How do you get a small protein to grip a surface where oily side chains lie right beside charged ones? Covering a hydrocarbon frees ordered water, but covering a charge strips away water that it needs. That is the problem posed by our site, a stretch of helices and loops on a response regulator from Paenibacillus.

Here is the target: MLVLKKKLLIVDDQYAIRKLLEEMFRSEDYETFEACNGEQALQLLDQEAPDLVLLDMKMPGLSGLELIDMIGQRERKTIVVVITAYKELELVQRTNQFEPTMEFAKPFDIYEVKDAVRDLLHMDAVVI

And here is the starting design, an 88-residue minibinder: PMSLFERARERFEEAIEPLKRKLLRLLVKFVLFVEDDEDYEELLRRIVNQALAEFEQVKGDEEAARKYVERIEKFLEKRKEEYKRRKQ

The binder faces the target with its first two helices and the loop between them. In each trial, a script swaps binder residues in the best design so far. All the structures and binding effects we'll discuss are computed, and none has been tested at the bench.

## Trial 1: Arg45→Tyr + Leu52→Tyr

We begin on the binder's second helix, where Arg45 rests on the target's Tyr15, and Leu52 on its Lys19 and Glu23. With tyrosine at both positions, predicted binding drops sharply. The model finds no convincing way to dock this variant. The rings may be too bulky, but we can't say which swap is responsible.

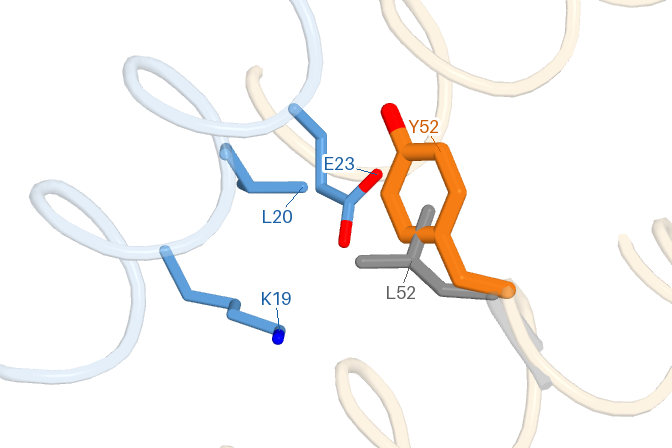
Leu52→Tyr beside the target's Lys19, Leu20 and Glu23, with the old side chain in gray, the new one in orange and target residues in blue. These views use one predicted model apiece and draw its polar contacts as dashes; the text follows the consensus of the predictions, so the two can differ.

## Trial 2: Leu32→Lys

Leu32, on the first helix, lies against the target's Ile17, Pro107 and Phe108. According to the prediction, lysine makes the binder worse at holding the target. It still touches Ile17 and Phe108 and forms a salt bridge with the target's Asp56, but it loses Pro107. The ion pair probably doesn't repay the cost of bringing a charge into these oily surroundings.

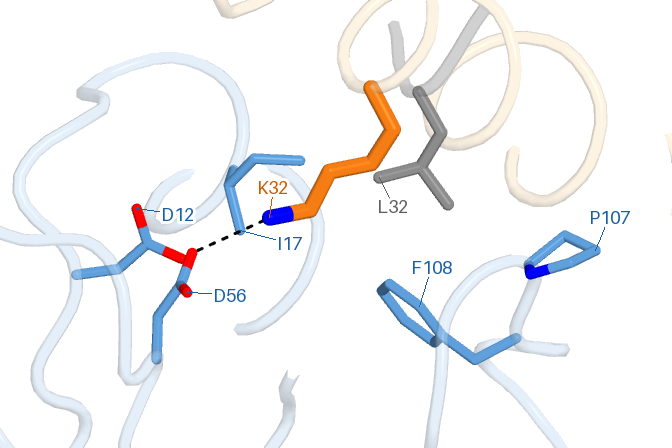
Leu32→Lys among the target's Asp12, Ile17, Asp56, Pro107 and Phe108.

## Trial 3: Glu56→Ser

The binder's Glu56, on the second helix, sits near another negative charge, the target's Glu23. The serine variant is expected to associate about as readily as the best design so far, and we leave it behind. Serine makes no lasting contact. Perhaps water already screens the two acids, leaving little repulsion to relieve.

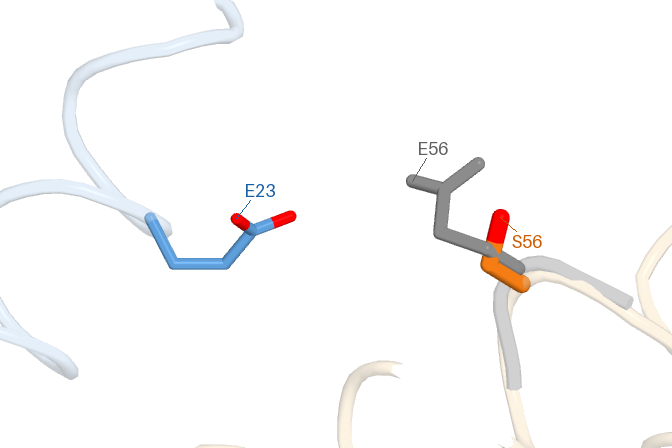
Glu56→Ser with the target's Glu23.

## Trial 4: Lys20→Arg + Val48→Ser

On the first helix, Lys20 forms a salt bridge with the target's Glu23. On the second, Val48 leans on the target's Lys19 and Leu20. In the structural model, this pair of swaps decreases binding.

Arginine gives up the bridge and only grazes the target's Tyr111. Serine keeps valine's partners and adds Ala16, but offers them a small polar group. Contacts shift elsewhere too, with the binder's Arg21 approaching the like-charged Lys114 of the target. Either the lost bridge or the poorer hydrophobic fit could be the cause.

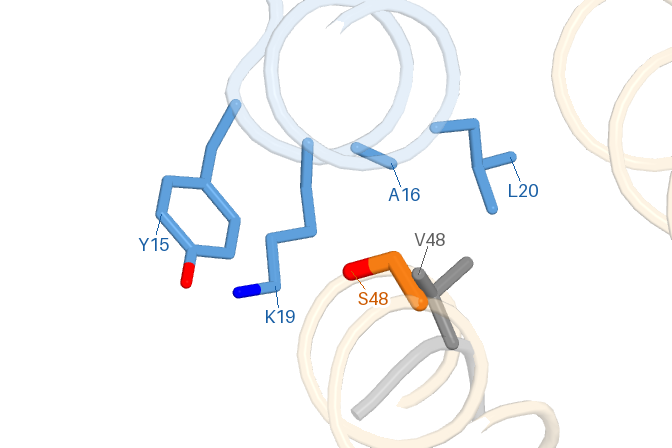
Val48→Ser near the target's Tyr15, Ala16, Lys19 and Leu20.

## Trial 5: Arg21→Tyr

Arg21, on the first helix, lies along the target's Tyr111. We put in tyrosine, and the computed verdict is roughly neutral, so arginine stays. The newcomer touches Tyr111 and Lys114 and makes a backbone hydrogen bond with Tyr111, while the binder's Leu24 loses contact with that ring. It looks like an even trade.

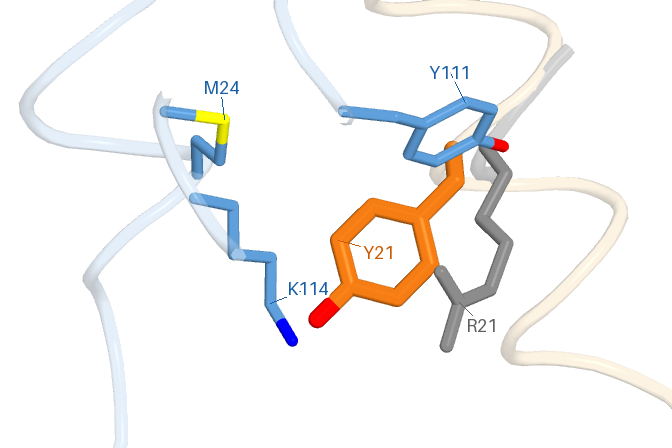
Arg21→Tyr with the target's Met24, Tyr111 and Lys114.

## Trial 6: Glu35→Ile

In the binder's loop, Glu35 makes a backbone hydrogen bond with the target's Gln14. With isoleucine, the binder is predicted to hold on about as firmly, and the swap isn't kept. Isoleucine nestles against the target's Gln14 and Ile17, which may compensate for the missing bond.

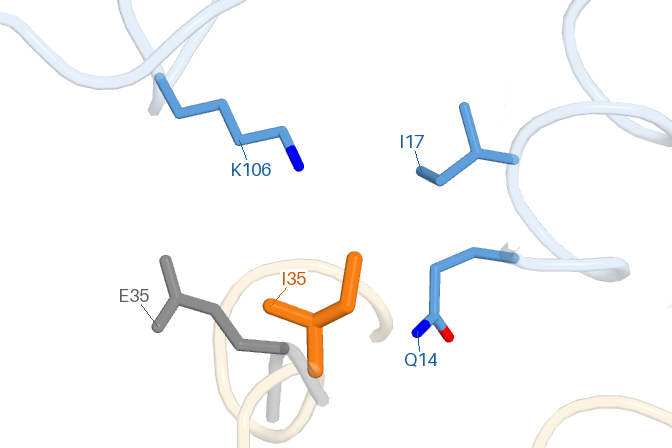
Glu35→Ile beside the target's Gln14, Ile17 and Lys106.

## Trial 7: Leu27→Met + Val48→Gln

Leu27 and Val48 reach the target's Leu20 from different helices, and Val48 also touches its Lys19. When they become methionine and glutamine, modelled binding falls a long way. No reliable docked arrangement emerges. Both trials that make position 48 polar have fared poorly, hinting that it needs a hydrocarbon, but each includes a second swap.

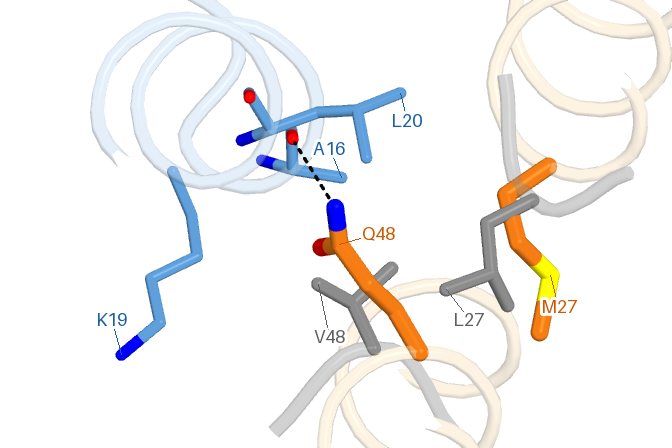
Leu27→Met + Val48→Gln around the target's Ala16, Lys19 and Leu20.

## Trial 8: Arg21→Gln + Leu24→Ser

Arg21 and Leu24, a turn apart on the first helix, both touch the target's Tyr111, and Leu24 also meets its Met24. Glutamine and serine, the prediction says, make the binder far worse at holding the target. The model can't place the variant with any certainty. Shorter polar side chains may leave that patch uncovered, though we can't divide the effect between them.

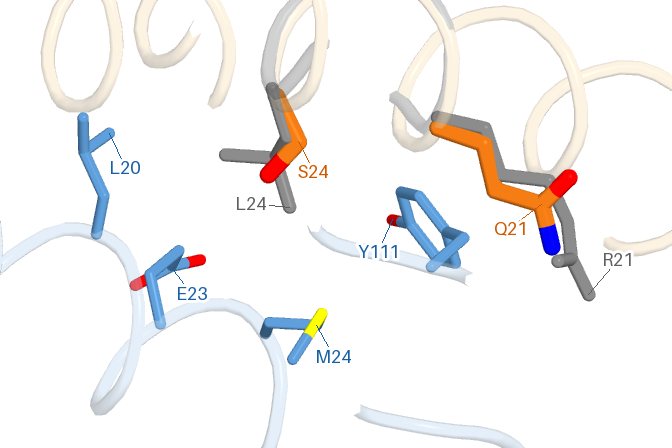
Arg21→Gln + Leu24→Ser, laid onto the earlier design's pose, with the target's Leu20, Glu23, Met24 and Tyr111.

## Trial 9: Val28→Pro

Val28 sits within the first helix, against the target's Leu20 and Ile110. The proline variant is expected to associate much less readily, and it has no dependable position on the target. Proline can't donate the backbone hydrogen bond a helix relies on, so it probably distorts the binding face.

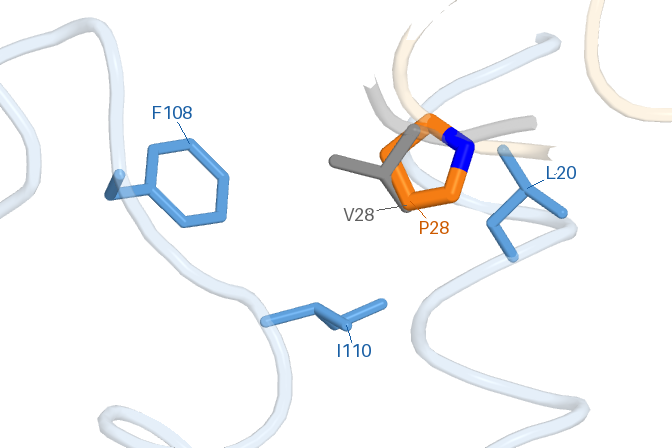
Val28→Pro, laid onto the earlier design's pose, near the target's Leu20, Phe108 and Ile110.

## Trial 10: Leu24→Glu

Now Leu24 changes alone, at its spot against the target's Met24 and Tyr111. According to the model, glutamate greatly decreases binding. It touches Tyr111 and even hydrogen-bonds to it, but loses Met24 and brings a negative charge near the target's Glu23. Taken with the serine trial, this suggests that the position needs a hydrophobic side chain.

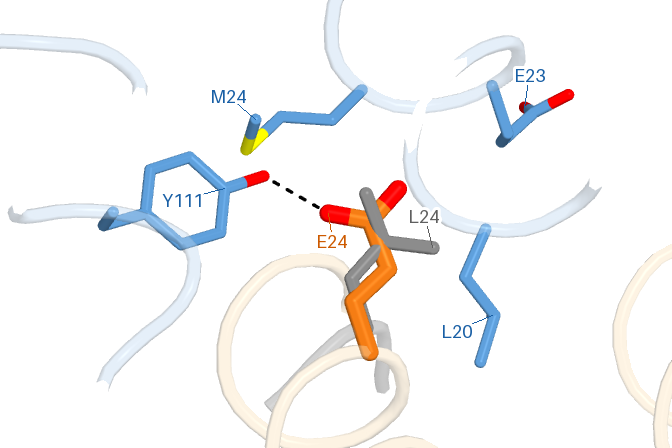
Leu24→Glu among the target's Leu20, Glu23, Met24 and Tyr111.

## Trial 11: Asp36→Asn + Arg45→Asn

Asp36, in the binder's loop, just brushes the target's Lys58, while Arg45 rests on its Tyr15. Both become asparagine, and the computed verdict is a gain. This is now the best design so far.

Asn45 still touches Tyr15, Asn36 has no regular partner, and the binder's Glu35 picks up contact with the target's Lys106. The loop may settle more comfortably, or a compact residue may suit position 45. The contacts don't decide it, and neither swap is tried alone.

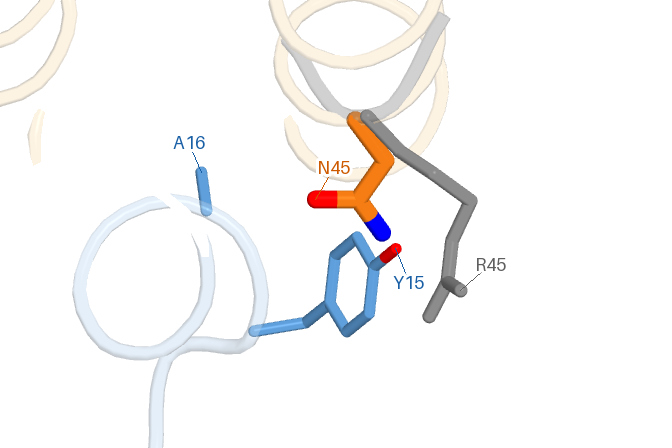
Arg45→Asn beside the target's Tyr15 and Ala16.

## Trial 12: Val28→Met

In this new background, Val28 touches the target's Leu20, Phe108 and Ile110. With methionine, the binder is predicted to hold the target more firmly, so we carry it forward along with both asparagines.

Methionine keeps those partners and reaches the target's Ile17 and Leu21 as well. The binder's Leu32 lets go of Ile17, and its Leu52 of Leu20. The likely explanation is that a long, flexible, nonpolar side chain fills this hollow better than valine while, unlike proline, suiting the helix.

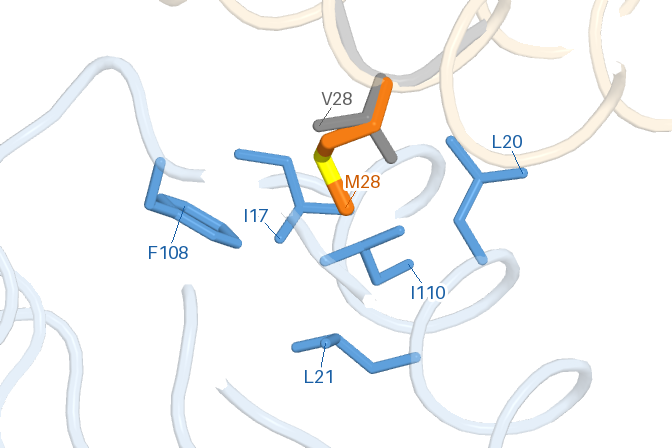
Val28→Met among the target's Ile17, Leu20, Leu21, Phe108 and Ile110.

## Trial 13: Glu17→Arg + Leu32→Gln

The binder's Glu17, on the first helix, has no lasting target contact, while Leu32 now lies against the target's Lys106, Pro107 and Phe108. With arginine and glutamine in their places, predicted binding stays about level, and we keep neither. Arg17 finds no partner. Gln32 loses Lys106 but retains Pro107 and Phe108, and hydrogen-bonds to the backbone of Phe108, perhaps offsetting the loss.

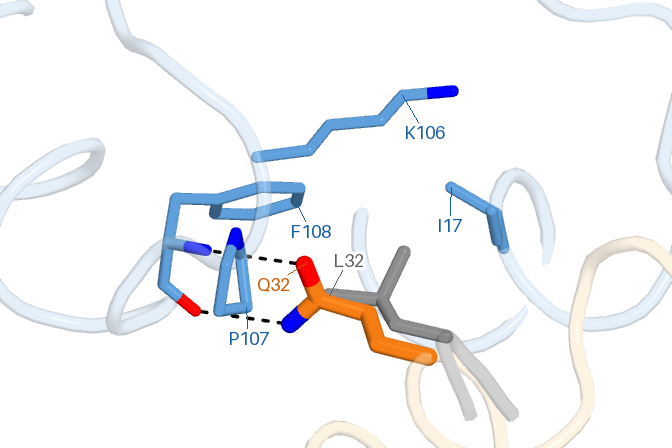
Leu32→Gln, from the paired swap, with the target's Ile17, Lys106, Pro107 and Phe108.

## Trial 14: Leu32→Gln

Here Leu32, with those same target neighbours, becomes glutamine on its own. The prediction makes the binder no better or worse to speak of, so leucine remains. Glutamine repeats its contacts and its bond to the Phe108 backbone, so Arg17 apparently mattered little. Position 32 seems to accept a neutral polar group with a partner, whereas charged lysine fared worse in the earlier background.

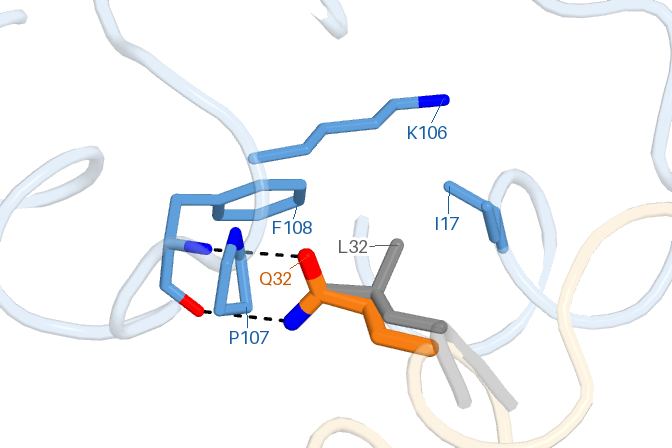
Leu32→Gln alone, near the target's Ile17, Lys106, Pro107 and Phe108.

## Trial 15: Glu17→Asn + Asn36→Arg

Glu17 has no target partner, and Asn36 now only skims the target's Gln14 and Lys58. The variant with asparagine and arginine is expected to associate about as readily, and isn't kept.

Asn17 stays clear of the target. Arg36, however, forms salt bridges with the target's Asp13 and Asp56, touches Gln14 and Lys58, and hydrogen-bonds to the Lys58 backbone. Why no benefit? It also approaches the target's positive Lys106, and that repulsion, plus the cost of shedding water, may cancel the attraction.

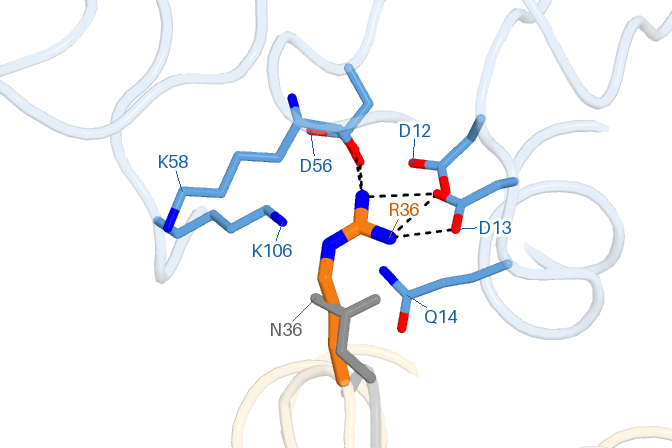
Asn36→Arg among the target's Asp12, Asp13, Gln14, Asp56, Lys58 and Lys106.

## Trial 16: Glu14→Arg

The binder's Glu14, on the first helix, makes no persistent contact with the target. In the model, arginine leaves binding essentially unaffected, and we set it aside. It has no partner either, so the reversed charge is presumably too distant to matter.

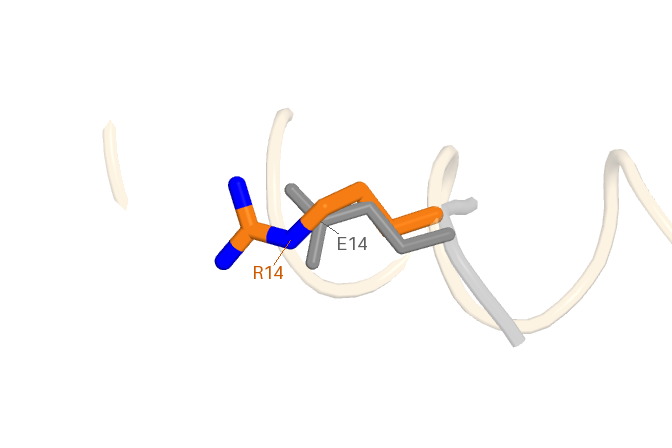
Glu14→Arg, with no target residue close enough to be drawn.

## What this target asks of a binder

The best design overall comes from trial 12 and carries Val28→Met + Asp36→Asn + Arg45→Asn. It is predicted to bind far better than the start, with a confidently modelled interface.

Here is its sequence: PMSLFERARERFEEAIEPLKRKLLRLLMKFVLFVENDEDYEELLNRIVNQALAEFEQVKGDEEAARKYVERIEKFLEKRKEEYKRRKQ

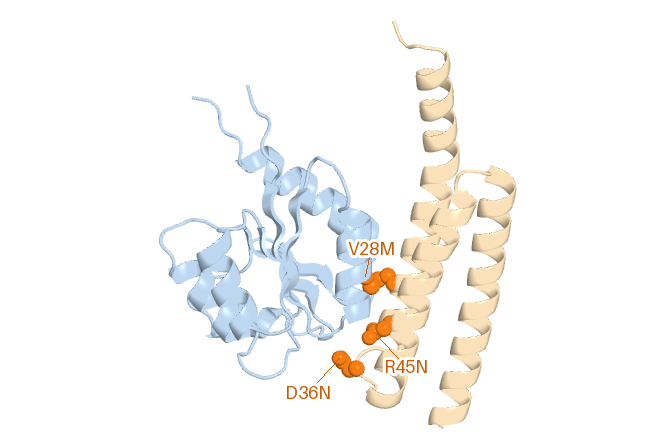
The whole final complex, with the target in pale blue, the binder in pale orange and the side chains that differ from the start as orange spheres.

The predictions favor a nonpolar face on an unbroken first helix. The best evidence is for methionine at binder position 28, reaching the target's Ile17, Leu20, Leu21, Phe108 and Ile110, and leucine at 24, covering its Met24 and Tyr111. The binder's Leu27, Val31, Val48 and Leu52 extend that face, though none is tested alone. Position 32 takes leucine or glutamine.

Around this core, the model pairs the binder's Lys20, Arg25 and Glu35 with the target's Glu23, Asp109 and Lys106, respectively. The binder's Asn45 and Asn49 meet the target's Tyr15, and the asparagines at 36 and 45 are favored as a pair.

The predictions argue against proline at 28, an acid at 24, lysine at 32 and, more tentatively, polar residues at 48 or tyrosines at both 45 and 52. They also offer little reward for simply adding salt bridges. What they favor is filling the target's hydrophobic hollow and keeping charges at its edge.